Target, a DNA-binding response regulator from Paraburkholderia (possibly one domain of it): MKIKVVLADQHPVVIVGLSYFLSNINTIDVIGEAGSPDEIPRLVSGGGCDVLVTGLLSSGGIKGGGLRLIEDIRRQFPDLKIVVFTMIRNHAITKQLLKLGVRSVINKSDQIDHLIIAIHTVYAGAVYFPAAGDAMSNAAGRISVAGSKSQELSQREMEVIRLIASGMSITEIAEYKHRAVQTVSAQKIKAMKKLGVSSEAELYQYAFESGMLHPTISEM

Starting binder, a 93-residue minibinder: SPARYEEKIEAAKEEFRRLLEEWGGDDPVDLTDEQVDALIREAVRYARRGDSTRFSIEFPRILASLGLRLSAEQQYVVFEALGEVVAMVLADE

The site on the target combines a helical face bearing His91, Thr94, Lys95 and Leu98 with a loop that includes Tyr128 to Ala131. The binder meets it mainly through helices 3 and 4. All structures and binding effects described here are computational predictions, not experimental measurements. Each variant is compared with the parent sequence, the best design up to that point, and all mutated residues belong to the binder.

Variant 1 is W23L+Q75A+A87P. The Trp23 backbone hydrogen-bonds to target Lys95, Gln75 contacts target Phe129, and Ala87 contacts target Ile143. The modelled interaction gets stronger, and this variant becomes the parent sequence. Leu23 keeps the bond and adds target His91, Ala75 stays against Phe129, and Pro87 has no steady partner. The binder shifts, its Glu73 reaching target Lys99 and its Val86 leaving target Met136. Smaller side chains may allow a better fit, but no mutation is isolated.

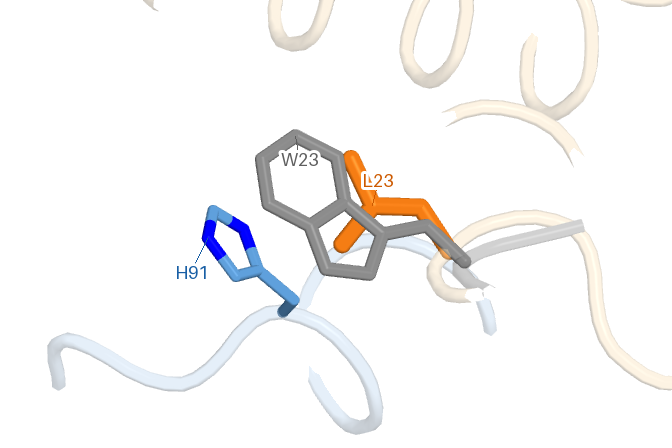
W23L beside target His91, with the old side chain gray, the new one orange and target residues blue. Each close-up shows one of several predicted models, with close polar atoms joined by dashes; the text follows the consensus of the predictions, so the two can differ.

Variant 2, R48N+E80P+L90M, alters Glu80, which lies against target His91, and Arg48 and Leu90, which respectively graze and contact target Ala140. Predicted affinity decreases sharply, and no reliable binding geometry emerges. Proline lacks a backbone amide hydrogen and may distort helix 4 at the interface.

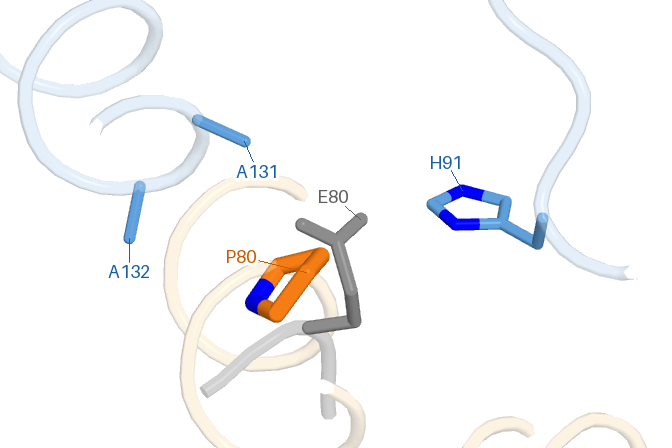
E80P with target His91, Ala131 and Ala132.

Variant 3 carries L23W+T53F+P60W+E93Q. Leu23 meets target His91 and Lys95, and the Glu93 backbone bonds to target Arg142. Thr53 brushes target His114, Ile117 and Tyr128, and Pro60 brushes Ala126 and Val127. The set is predicted to impair binding. Trp23 keeps both partners and Gln93 loses its bond, while Phe53 and Trp60 gain contacts, including target Ile117 and Phe129 respectively. The added bulk may displace the binder, which shifts.

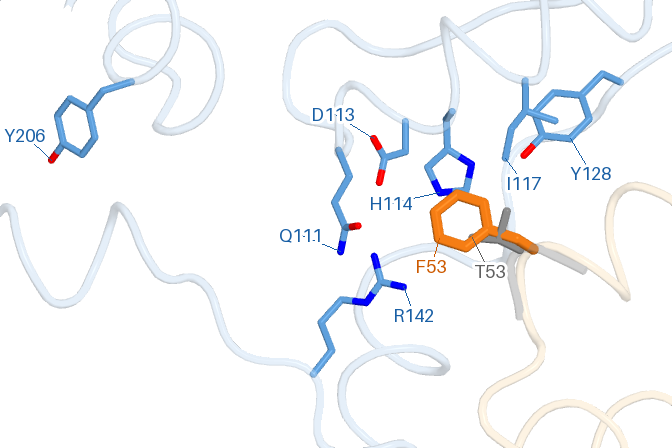
T53F with target residues including Asp113, His114, Ile117 and Arg142.

In variant 4, S52R+E58R+A72L, Glu58 has no steady partner, Ser52 only skims target Ala131, Met136 and Ser137, and Ala72 skims Leu98, Arg103, Val127 and Phe129. The modelled interaction gets weaker. The binder moves, Arg58 forms a salt bridge with target Glu172, and Leu72 rests on target Val127. These gains do not explain the result.

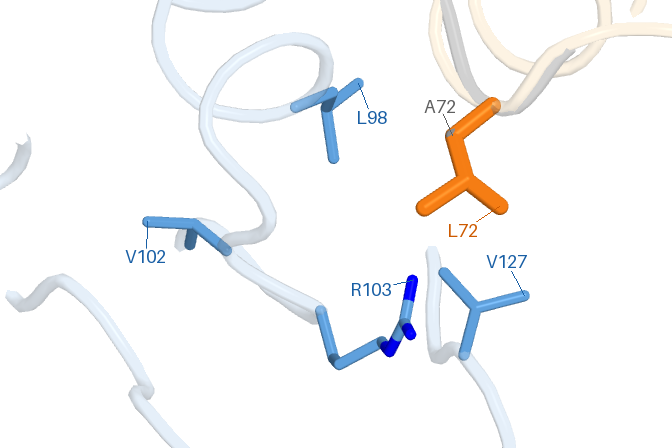
A72L with target Leu98, Val102, Arg103 and Val127.

Variant 5, R54K+E58F+A75K+E80H, replaces the noncontacting Arg54 and Glu58, along with Ala75 against target Phe129 and Glu80 against target His91. Predicted affinity falls steeply, leaving the placement uncertain. One possible cause is the long, charged Lys75 beside an aromatic ring.

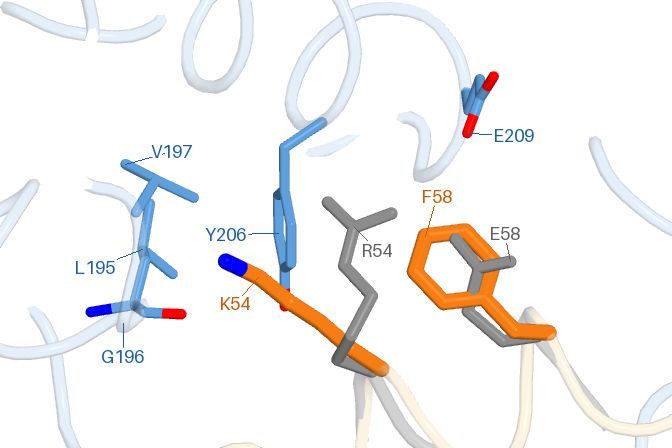
R54K and E58F with target Leu195, Gly196, Val197, Tyr206 and Glu209.

Variant 6 is G25N+F59Y+L90M. Gly25 lightly touches target Lys95, Phe59 lies against target Phe129, and Leu90 against target Ala140. Predicted affinity is essentially unchanged. Asn25 and Tyr59 keep their partners, Met90 loses its own, and a shift brings binder Glu84 to target Val145. Tyrosine probably preserves the aromatic packing.

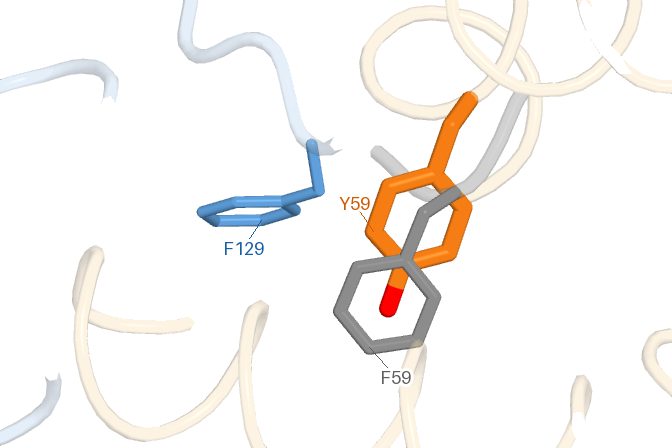
F59Y beside target Phe129.

Variant 7 combines S52A+S56A+S65A+F79W. Ser56 contacts target Tyr128 and hydrogen-bonds to the backbone of target Phe129 and Ala131, while Phe79 covers target Phe129 to Ala131. Ser52 makes only marginal contacts and Ser65 no steady ones. The combination is predicted to impair binding severely. In the shifted complex, Ala56 retains Tyr128 but neither bond, and Trp79 loses Pro130. Removing the hydroxyl that anchors the loop is a likely cause.

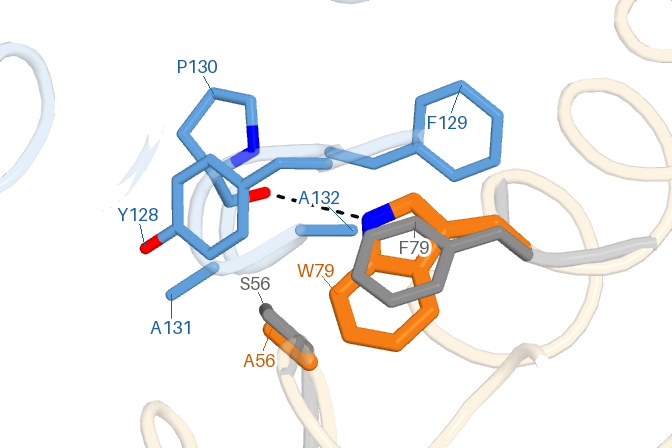
F79W and S56A with target Tyr128, Phe129, Pro130, Ala131 and Ala132.

In variant 8, A47P+G50S+E73K, Ala47 grazes target Met136 and Ala140, Gly50 has no steady partner, and Glu73 contacts target Lys99. The modelled interaction gets much weaker, with no dependable arrangement of the chains. Lys73 could repel the target's lysines, and Pro47 could disturb helix 2.

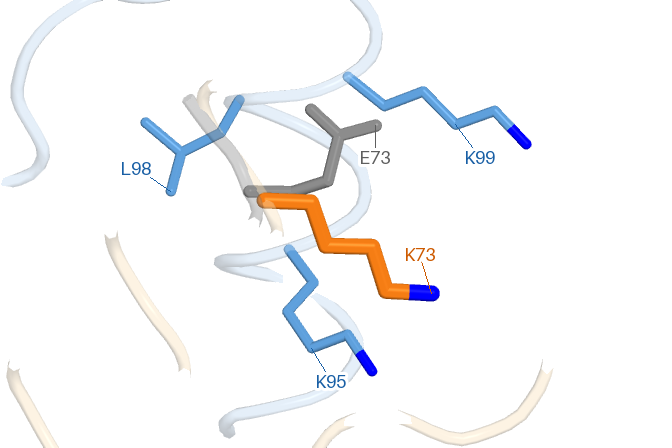
E73K with target Lys95, Leu98 and Lys99.

Variant 9 is G24A+G25E+E73D+F79H. Both glycines brush target Lys95, Glu73 meets target Lys99, and Phe79 covers target Phe129 to Ala131. Predicted affinity increases, and this variant becomes the parent sequence. The Ala24 backbone bonds to Lys95, Glu25 stays peripheral, and Asp73 contacts both lysines. His79 lies against Phe129 and bonds to its backbone, although binder Ser56 loses its Ala131 bond as the complex shifts. The new bonds and complementary charge probably contribute together.

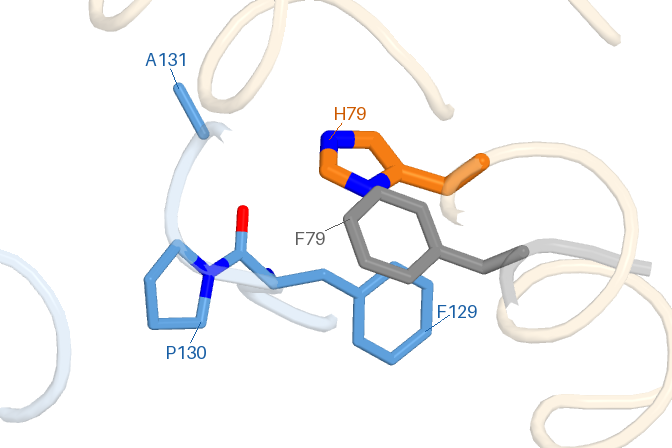
F79H with target Phe129, Pro130 and Ala131.

Variant 10 carries R18N+I57L+D73K+Y76T. Arg18 has no steady partner, Ile57 contacts target Ile117 and Tyr128, and Asp73 meets target Lys95 and Lys99. Tyr76 hydrogen-bonds to target His91 and also lies against Thr94, Lys95, Leu98 and Phe129. A large decrease in affinity is predicted, and the complex is poorly defined. Threonine probably cannot span the tyrosine's site, and Lys73 again faces like charges.

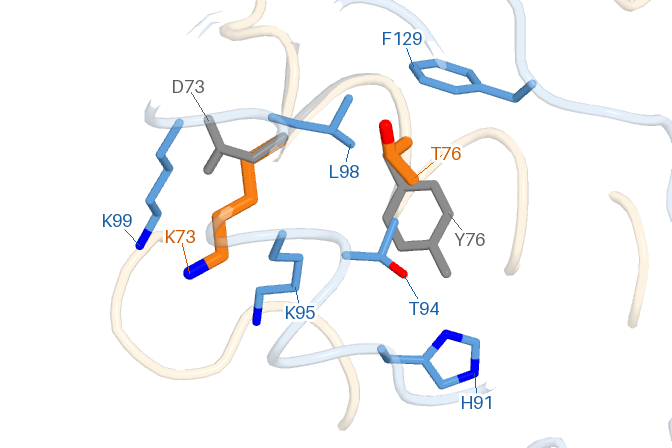
Y76T and D73K with target His91, Thr94, Lys95, Leu98, Lys99 and Phe129.

In variant 11, E25D+D27W+I57V+E84L, Glu25 and Asp27 skim target Lys95 and Lys99 respectively. Ile57 contacts target Ile117 and Tyr128, and Glu84 contacts target Ala146. The modelled interaction becomes far weaker, and the binder cannot be placed reliably. Losing an acid near Lys99 or changing the side-chain shape at position 57 may be responsible.

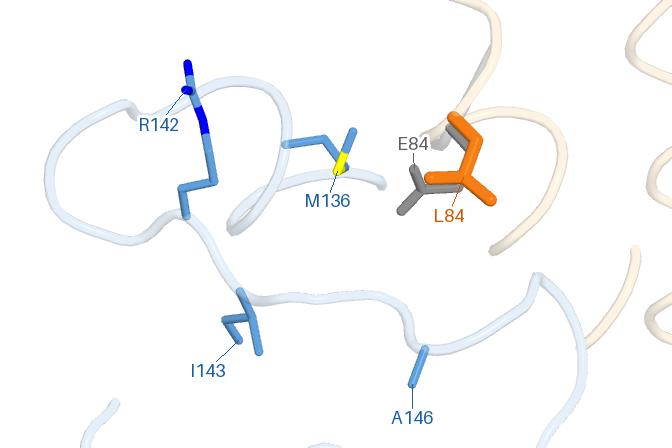
E84L with target Met136, Arg142, Ile143 and Ala146.

Variant 12, E22H+E25I+E84D, changes the noncontacting Glu22, Glu25 at the edge of target Lys95, and Glu84 against target Ala146. Predicted affinity decreases. The binder shifts, with His22 reaching Ala146, Asp84 meeting target Ile143, and Ile25 losing contact. Binder Ala24 also loses its Lys95 bond, which may account for the decline.

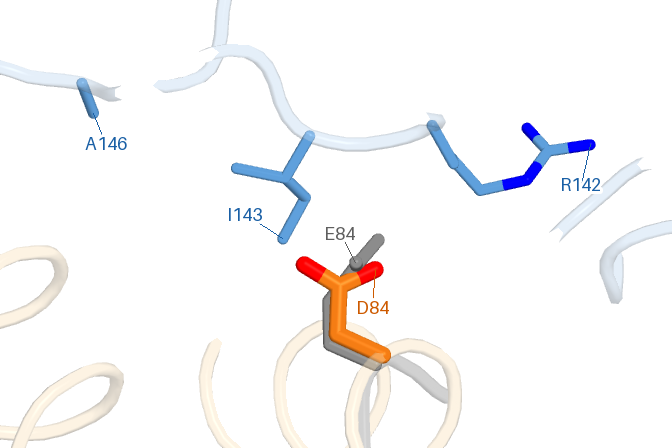
E84D with target Arg142, Ile143 and Ala146.

Variant 13 is F59W+D73S+Y76R+E80Q. Phe59 contacts target Phe129, Asp73 the two target lysines, and Glu80 target His91, while Tyr76 bridges the target's helix and loop. These mutations are predicted to impair binding greatly, and no trustworthy complex results. Removing two acids and placing arginine near Lys95 probably spoils both charge pairing and aromatic packing.

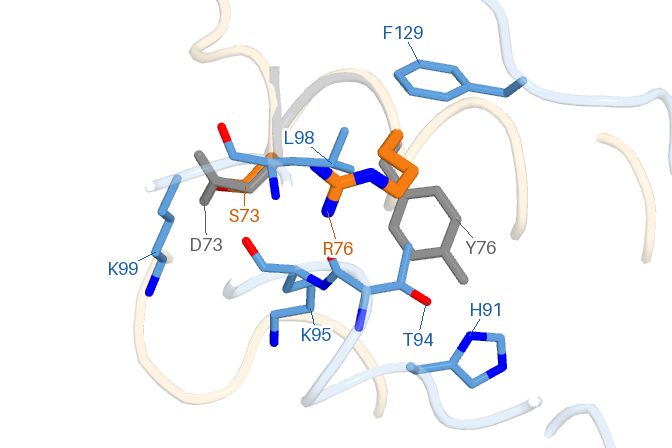
Y76R and D73S with target His91, Thr94, Lys95, Leu98, Lys99 and Phe129.

In variant 14, R18H+L23Q+P60W, Arg18 has no steady partner, Leu23 meets target His91 and Lys95, and Pro60 grazes target Ala126 and Val127. The modelled interaction weakens. Trp60 contacts both its neighbours more fully, and Gln23 keeps the Lys95 bond but loses His91. Binder Tyr76 also stops packing against His91, and Ala24 loses its bond. Looser contact with the target helix may outweigh the tryptophan's gains.

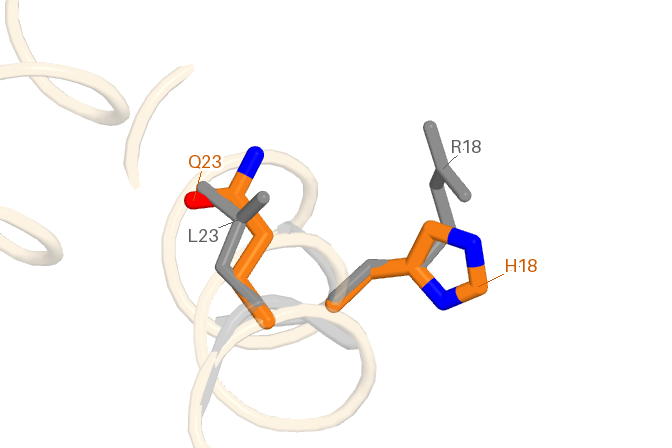
L23Q and R18H, with no target residue near enough to be drawn.

Variant 15 carries E22Y+E25K+P60L+A75E. Glu22 has no steady partner, Glu25 brushes target Lys95, Pro60 brushes target Ala126 and Val127, and Ala75 contacts target Phe129. Predicted affinity decreases markedly, and the binding geometry is unresolved. Lys25 may repel Lys95, while Glu75 would put a charge against the phenyl ring.

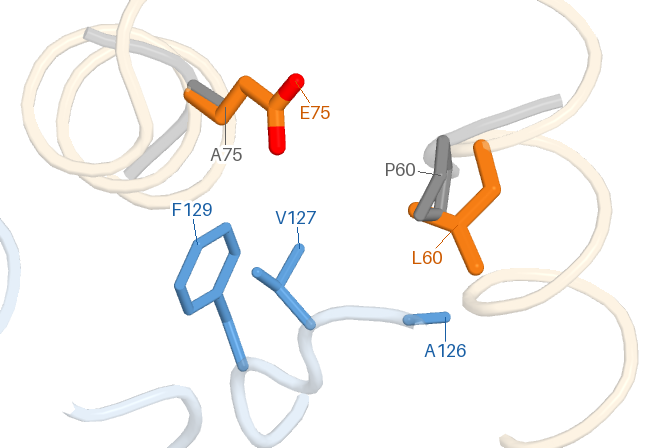
P60L and A75E with target Ala126, Val127 and Phe129.

The best design is variant 9, which carries W23L+G24A+G25E+E73D+Q75A+F79H+A87P relative to the start. Its interface is modelled with confidence, and its predicted binding is much stronger than the starting binder's.

Final binder: SPARYEEKIEAAKEEFRRLLEELAEDDPVDLTDEQVDALIREAVRYARRGDSTRFSIEFPRILASLGLRLSADQAYVVHEALGEVVPMVLADE

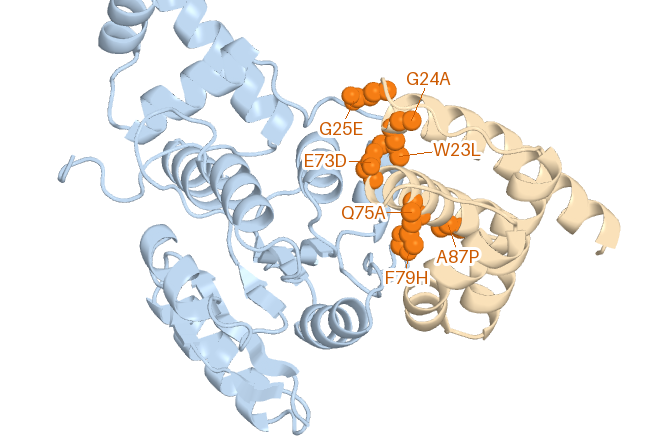
The final complex, with the target pale blue, the binder pale orange and side chains that differ from the start as orange spheres.

Because the mutations come in groups, individual preferences remain inferences. The predictions favor a binder that holds the target's helix and loop together, with Tyr76 spanning His91, Leu98 and Phe129. Along the helix, they favor Leu23 and Glu80 against His91, an acid at position 73 facing Lys95 and Lys99, and backbone bonds from positions 23 and 24 to Lys95. At the loop, they favor Ser56 and His79 bonding to the Phe129 backbone, Phe or Tyr at 59, a small uncharged residue at 75, and Ile57 against target Ile117 and Tyr128. Features to avoid are positive charge near the target's lysines, charge at 75, bulk at 60, proline at 80, and loss of the Ser56 hydroxyl or the Tyr76 ring.